# Fitting a nanobody to a cullin neddylation domain

The surface this nanobody covers spans helices, short strands and connecting loops, with hydrophobic side chains lying among acidic and basic ones. It belongs to the target, a metazoan cullin neddylation domain-containing protein.

Target sequence: MRKVFKVEEDRRHEVEAAIVRIMKARKMLSHSELIVESTNQLKARFNPDPMLIKRRIENLIERDYLKRDDQDQKLYHYIT

Starting nanobody: EVQLVESGGGLVQAGGSLRLSCVASGIILDDNTMAWYRQPPGNERDWVATIYKKYTLYADSVKGRFTVSRDNAKNTLYLQMNSLEPEDTATYYCWDSRHQIWGQGTLVTVSS

A model of the two together, with the target as the first chain:
């Protein structure tokens, strides 16, 4: 049980770090594009579930690291 | 099979203009995110401009001087560079988000 929680917590942090690194470099990406690039960067460590990536994106939006475009809900912007 | 090929770089005087092209082969460009980056000699690769659908973004250092555009009929991304400065000297790369690929780069040298 403790081993499973630690693995899941570590994966959340790795996914979050990848998303921030990608969005800082790209400035603007659609949801599907962010999923693809995040998966590519993480696949050497684990194959991330797209829902895990989506939840981390939503968390980063709540924390003002990212925002959704006003006119295209699938488009994310990096907040500088 | 899938590749991006930049062209249009060269030597130009300060104040001059160049148009870079990035031709895609083995893929069809559409509304996906594409971007231009540049790597000045001895420095890291820096972001220059991004295009997604009708949206465009520019680095502050190039805003008002550079224009990114796309011609889907020619499968080509463009970067129009005006009022070039010596600080714009770099190898310019295009990036395609869908296929996660870079071009080989094209060298732009701006002399004073």
């Amino acid at each position: 049980m403790r081993k499973v929680f630690k693995v899941e917590e570590d994966r959340r942090h790795e996914v979050e770090a990848a998303i921030v690194r990608i969005m800082k470099a790209r400035k603007m990406l659609s949801h599907s594009e962010l999923i693809v690039e995040s998966t590519n960067q993480l696949k050497a460590r684990f194959n991330p579930d797209p829902m895990l990536i989506k939840r981390r994106i939503e968390n980063l939006i709540e924390r003002d690291y990212l925002k959704r475009d006003d006119q295209d809900q699938k488009l994310y912007h990096y907040i500088t | 099979e899938v590749q991006l090929v930049e062209s249009g770089g060269g030597l130009v005087q300060a104040g001059g203009s160049l148009r870079l092209s990035c031709v895609a082969s083995g893929i069809i460009l559409d509304d996906n995110t594409m971007a231009w980056y540049r790597q000045p000699p001895g420095n890291e690769r820096d972001w220059v401009a991004t295009i997604y659908k009708k949206y465009t973004l520019y680095a502050d250092s190039v805003k008002g001087r550079f224009t990114v555009s796309r011609d889907n009929a020619k499968n080509t991304l463009y970067l129009q560079m005006n009022s070039l400065e010596p600080e714009d000297t770099a190898t310019y790369y295009c990036w395609d988000s869908r296929h996660q690929i870079w071009g080989q780069g094209t060298l732009v040298t701006v002399s004073s």

Every structure and outcome here comes from a prediction model, and none has been tested experimentally. Numbering runs sequentially along each chain, without an antibody numbering scheme, and all edits are in the binder. Each mutant is built from and compared with the working design, the best so far. Its edits are kept only if it improves on that design.

## 1. Positions 32 and 55

What happens with N to H at position 32 and Y to I at position 55? In CDR1, N32 only grazes target E33. In CDR2, Y55 lies against target M28, D69 and L75 and hydrogen-bonds to D69.

The result is a large predicted gain, and both edits are kept. H32 remains peripheral, while I55 touches M28 and L75 but leaves D69. Binder Y52 also loses its hydrogen bond to target D72. A compact hydrophobic residue may suit the methionine and leucine better, though neither edit is tested alone.

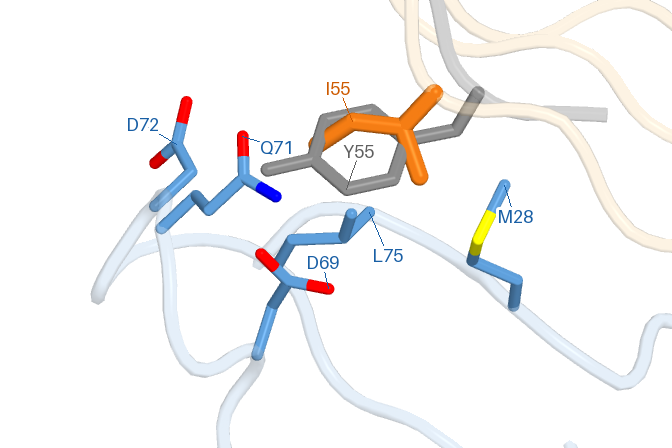
Y to I at position 55 near target M28, D69, D72 and L75, with the old side chain gray, the new one orange and target residues blue. Only one of the repeated predictions is pictured each time, with dashes for its possible hydrogen bonds; some don't hold up in repeat predictions, and the text doesn't count them.

## 2. Positions 51 and 52

How does CDR2 take I to Q at position 51 with Y to E at position 52? I51 just brushes target M28, and Y52 rests on target S30 and L75.

The pair is predicted to be severely damaging, and the binder cannot be placed reliably. Replacing a ring with a negative charge near target L75 and the acidic D72 is one plausible cause.

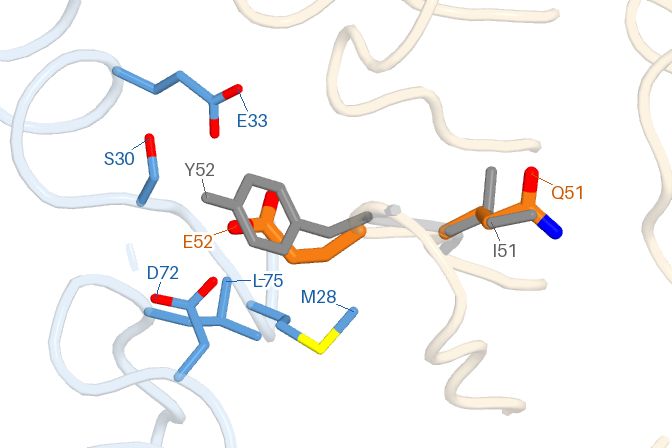
I to Q at position 51 and Y to E at position 52, overlaid on the earlier pose, near target M28, S30, D72 and L75.

## 3. Positions 53 and 57

Consider K to F at position 53 and L to W at position 57. K53 forms a salt bridge with target D72, and L57 leans on target K27 and M28. What do two aromatic rings do here?

They are expected to hurt badly, leaving no trustworthy pose. Phenylalanine cannot form the salt bridge and tryptophan may crowd its neighbors, but the two effects cannot be separated.

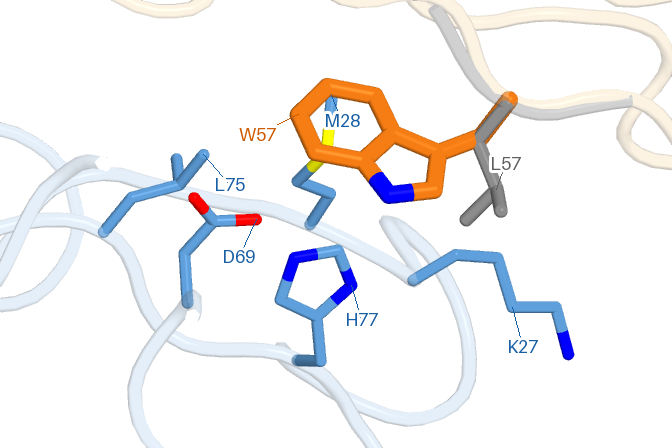
L to W at position 57, overlaid on the earlier pose, near target K27, M28 and H77.

## 4. Position 97

In CDR3, S97 touches target E33 and hydrogen-bonds to it. What follows from S to K at position 97?

A large predicted loss follows, with the binder's placement uncertain. Lysine could in principle pair with the glutamate, but it is probably too long for this spot.

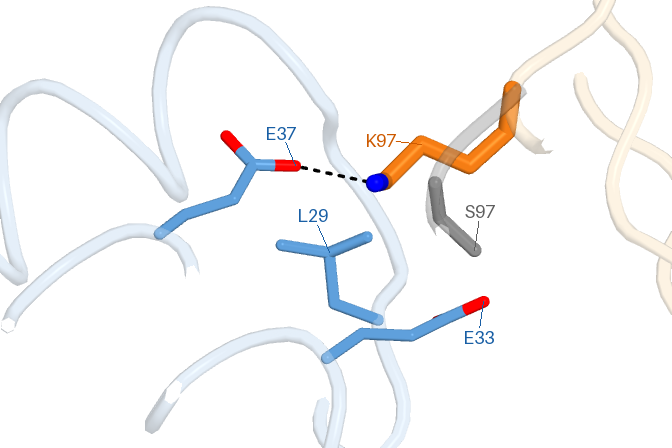
S to K at position 97 near target L29, E33 and E37.

## 5. Positions 55 and 97

What about I to G at position 55 with S to E at position 97? I55 covers target M28 and L75, and S97 bonds to target E33.

The pair is predicted to be tolerated, with no clear change, so the working design stays. The binder sits differently, however. G55 makes no lasting contact, while E97 hydrogen-bonds to target H31 and S32 and touches S32 and I35. The new contacts may offset the lost ones, which says little about either edit in the original pose.

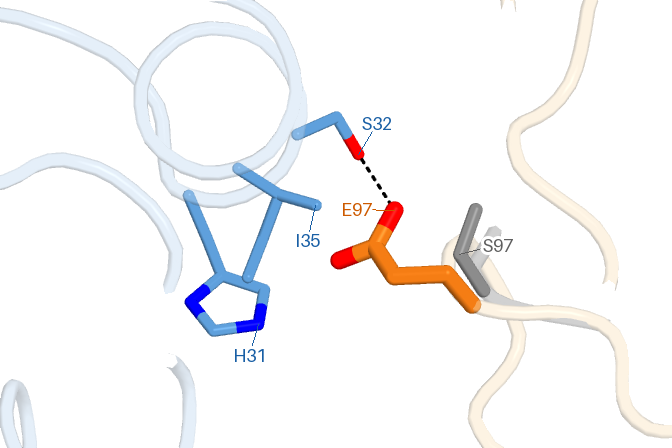
S to E at position 97, with the old binder overlaid on the new pose, near target H31, S32 and I35.

## 6. Positions 51 and 55

I51 sits at the fringe of target M28, while I55 reaches both M28 and L75. Where do I to L at position 51 and I to A at position 55 lead?

They lead to a large predicted loss. L51 has no stable contact and A55 reaches only M28, although binder T50 gains a hydrogen bond to the backbone of target R26. Uncovering L75 may be costly in this pose, and the leucine may also contribute.

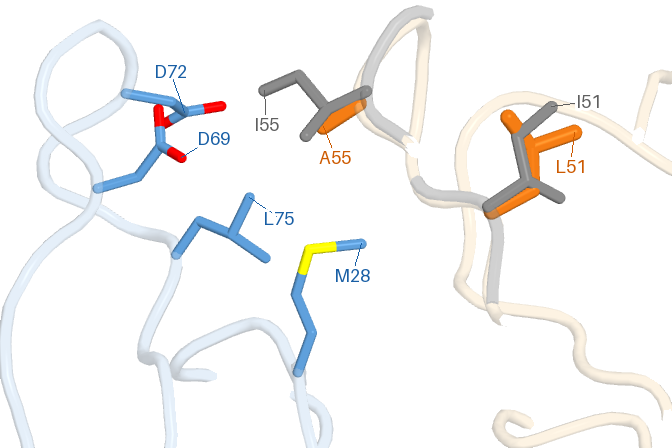
I to L at position 51 and I to A at position 55 near target M28, D72 and L75.

## 7. Position 52

Y52 lies across target S30 and L75. What is the effect of Y to V at position 52?

This edit is expected to hurt greatly. V52 touches target M28 and L75 but no longer S30. A short, branched side chain apparently cannot replace the broad ring.

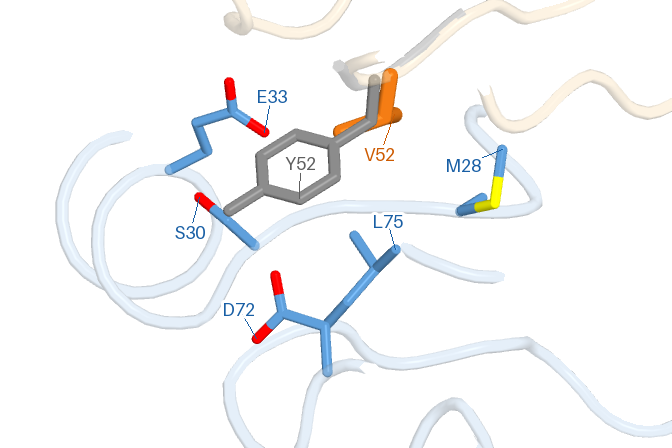
Y to V at position 52 near target M28, S30 and L75.

## 8. Position 52

How does Y to M at position 52 fare, putting a long, flexible side chain where tyrosine meets target S30 and L75?

It too is predicted to be highly damaging, and no dependable pose emerges. Together with valine, this suggests that hydrophobicity is not enough and that tyrosine's flat shape or hydroxyl matters.

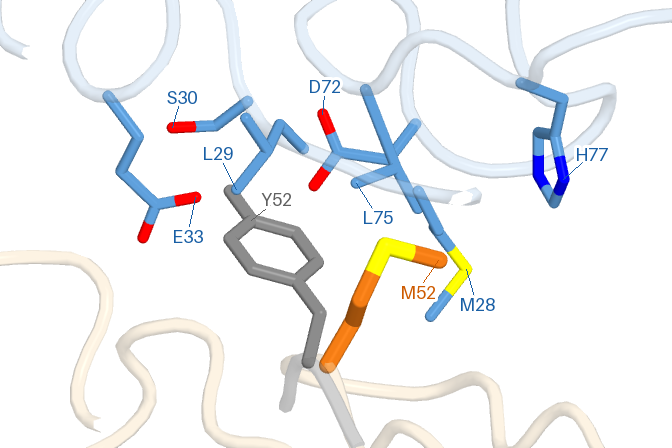
Y to M at position 52, overlaid on the earlier pose, near target M28, S30, D72 and L75.

## 9. Positions 30 and 57

What comes of D to S at position 30 and L to K at position 57? D30, in CDR1, has no consistent contact with the target, while L57 rests against target K27 and M28.

The pair is predicted to be advantageous, and both edits join the working design. Binder S30 stays clear of the target. K57 keeps leucine's contacts and adds hydrogen bonds to target H77 and the K27 backbone. A hydrocarbon stem with a polar tip seems to suit this mixed patch, but the credit could belong to either edit.

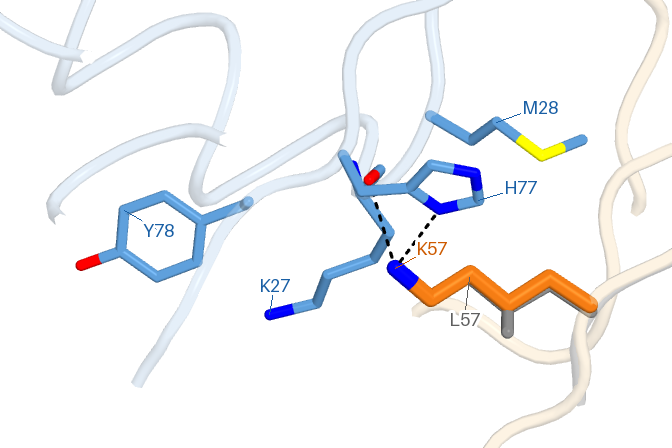
L to K at position 57 near target K27, M28, H77 and Y78.

## 10. Position 97

The hydroxyl of S97 bonds to target E33. What does S to A at position 97 do?

It brings a predicted gain and is carried forward. A97 still touches E33, without the hydrogen bond, and binder Q100 picks up contact with target V36. Given the lysine result, small size seems to count for more than polarity in this pose.

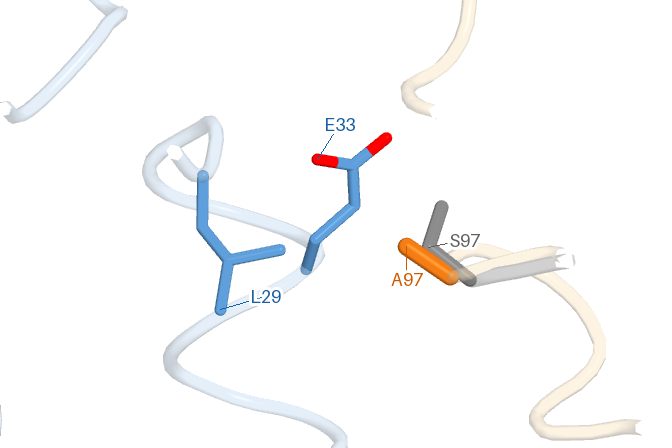
S to A at position 97 near target L29 and E33.

## 11. Position 95

In CDR3, W95 presses against target R26 and L29. How does the interface respond to W to E at position 95?

The predicted loss is large. The binder shifts, and E95 hydrogen-bonds to target S32 instead of pairing with R26. Binder Y37 loses its bonds to target A25 and R26, and binder Q100 leaves target V36. The large ring probably helps seat this side of the interface.

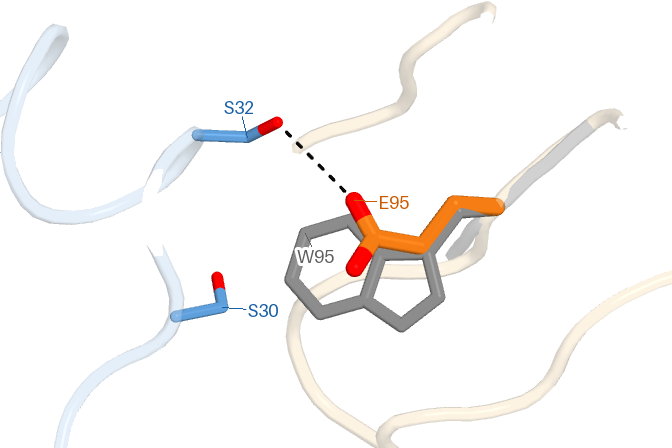
W to E at position 95, with the old binder overlaid on the new pose, near target S30 and S32.

## 12. Position 50

T50, in CDR2, sits against target M28. What happens with T to R at position 50?

Arginine is predicted to be very damaging, and the complex has no reliable arrangement. A long, charged side chain probably finds little room beside the methionine, in an area flanked by the basic target residues R26 and K27.

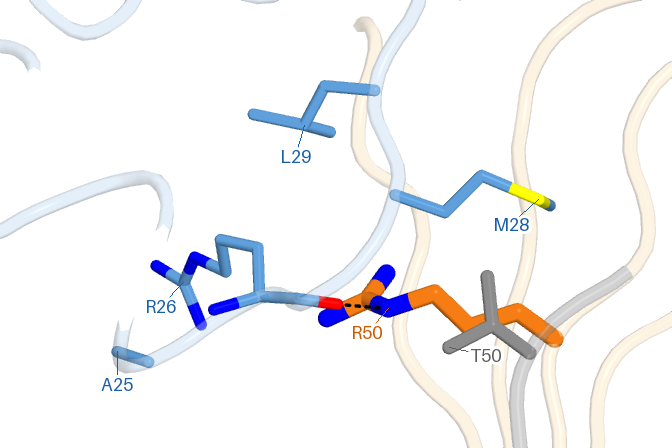
T to R at position 50 near target A25, R26, M28 and L29.

## 13. Position 57

K57 touches target M28 and bonds to target H77 and the K27 backbone. What changes with K to N at position 57?

Asparagine is predicted to be tolerated, with no clear gain, so lysine stays. N57 only skims M28 and H77. Lysine's hydrogen bonds therefore look dispensable, a caution against crediting them for the gain in mutant 9.

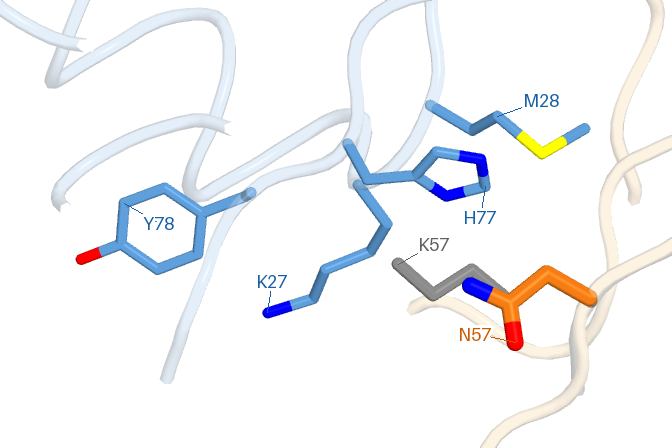
K to N at position 57 near target K27, M28 and H77.

## 14. Positions 52 and 57

Y52 now meets target S30, D72 and L75, and K57 spans target K27, M28 and H77. What results from Y to V at position 52 with K to Y at position 57?

The combination is expected to hurt severely. V52 touches M28 and L75, and Y57 only K27. Binder T50 loses target M28, and binder I55 loses L75. Valine alone already gives a large predicted loss, so we learn only that Y57 does not rescue it.

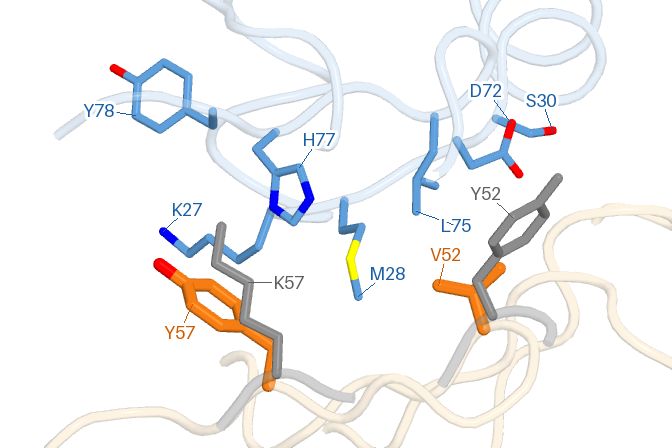
Y to V at position 52 and K to Y at position 57 near target K27, M28, S30, L75 and H77.

## 15. Position 100

In CDR3, Q100 lies along target V36 and E37. Q to N at position 100 shortens it by one carbon. Does that matter?

It does, giving a predicted loss, though milder than most here. N100 merely grazes target R26, and binder Y37 loses its hydrogen bond to that arginine. Glutamine's length seems necessary to reach the helix.

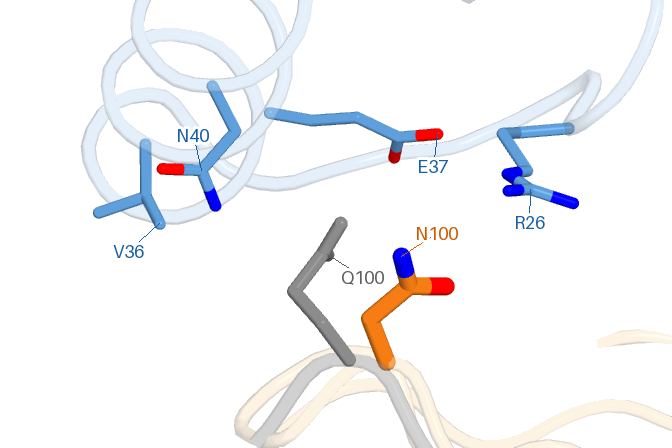
Q to N at position 100 near target R26, V36 and E37.

## 16. Positions 52 and 95

What should we expect from Y to I at position 52 and W to R at position 95? Y52 covers target S30, D72 and L75, and W95 covers target R26 and L29.

A large loss is predicted. I52 retains only L75. R95 forms a salt bridge with target E37 but brings its positive charge against R26. Binder Y37, I55 and Q100 lose their links to target R26, L75 and V36, respectively. The new bridge apparently cannot make up for two lost rings and a likely repulsion.

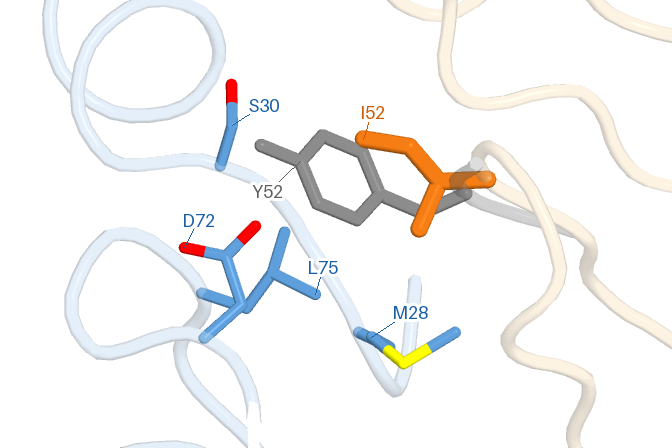
Y to I at position 52 near target M28, S30, D72 and L75.

## 17. Positions 33 and 57

In CDR1, T33 touches target L29 and hydrogen-bonds to target E33 through both backbone and side chain. K57 reaches target K27, M28 and H77. How do T to K at position 33 and K to I at position 57 fare?

They are predicted to be heavily damaging, with no credible pose. Lysine may be too long for threonine's niche, although isoleucine's share is unknown.

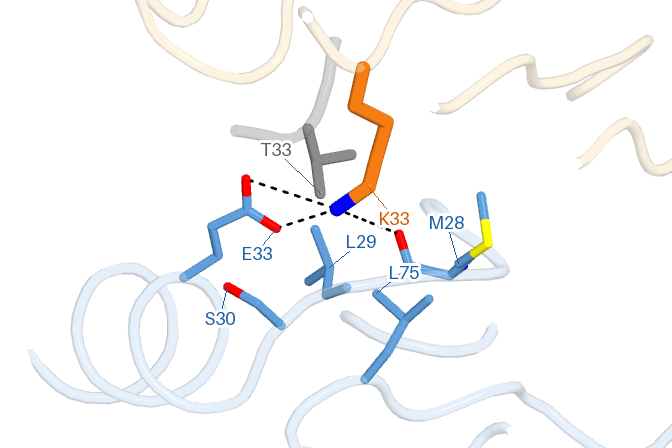
T to K at position 33 near target L29, S30 and E33.

## 18. Positions 55 and 57

I55 contacts target M28 and L75, while K57 touches M28 and bonds to target K27 and H77. What do I to L at position 55 and K to D at position 57 bring?

They are expected to hurt. L55 keeps only L75, and D57 just brushes M28 and H77. Since asparagine makes similarly faint contacts at no predicted cost, the likelier causes are aspartate's charge or leucine's different branching.

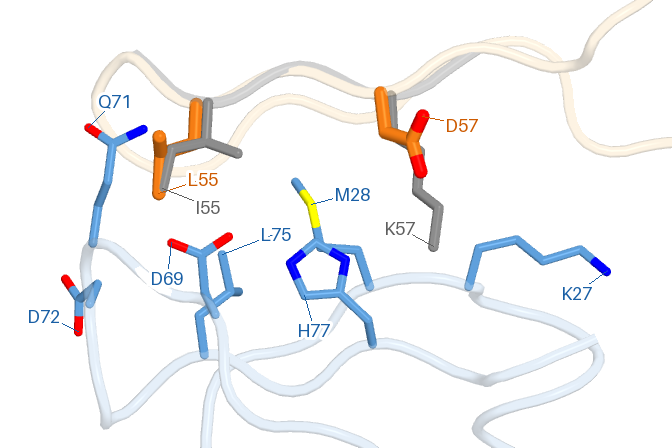
I to L at position 55 and K to D at position 57 near target K27, M28, L75 and H77.

## 19. Position 33

T33 rests on target L29 and bonds to target E33. T to I at position 33 keeps the branching but removes the hydroxyl. What follows?

The mutant shows a large predicted loss. I33 still touches L29, but the bonds to E33 disappear. Binder Y52 leaves target S30, binder K53 loses its salt bridge to target D72, and binder I55 leaves target L75. Threonine's small, polar side chain seems to help hold neighboring CDR2 in place.

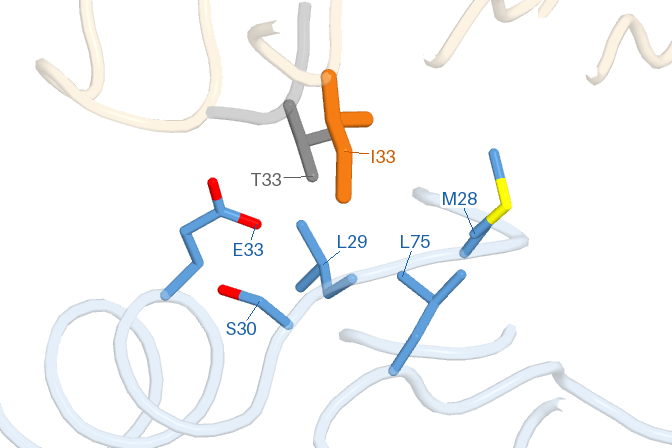
T to I at position 33 near target L29, S30, E33 and L75.

## What this target wants

The best design overall is mutant 10, a large predicted gain over the start, with a confidently modelled interface. It carries the binder substitutions S30, H32, I55, K57 and A97.

Final nanobody: EVQLVESGGGLVQAGGSLRLSCVASGIILSDHTMAWYRQPPGNERDWVATIYKKITKYADSVKGRFTVSRDNAKNTLYLQMNSLEPEDTATYYCWDARHQIWGQGTLVTVSS

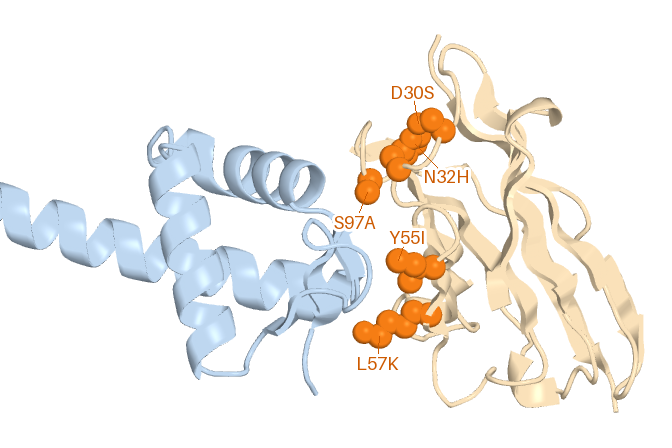
The final complex, with the target pale blue, the binder pale orange and side chains that differ from the start as orange spheres.

The predictions favor keeping three binder anchors: the small, hydrogen-bonding T33 against target L29 and E33, the aromatic Y52 over target S30, D72 and L75, and the broad W95 on target R26 and L29. Framework residues Y37 and W47 add contacts along target A25 to K27, but are never edited.

Around these anchors, the predictions favor compact side chains: binder T50 beside target M28, hydrophobic I55 across target M28 and L75, and A97 against target E33. Binder Q100 supplies the length to reach target V36 and E37, and binder K53 pairs with target D72, though it is never changed alone. Position 57 accepts lysine or asparagine.

The predictions argue against replacing either aromatic anchor, removing the hydroxyl at position 33, shortening position 100, or putting long, positive side chains at positions 50 and 97. A nearby opposite charge on the target is not reason enough for an edit, because fit appears to come first on this surface.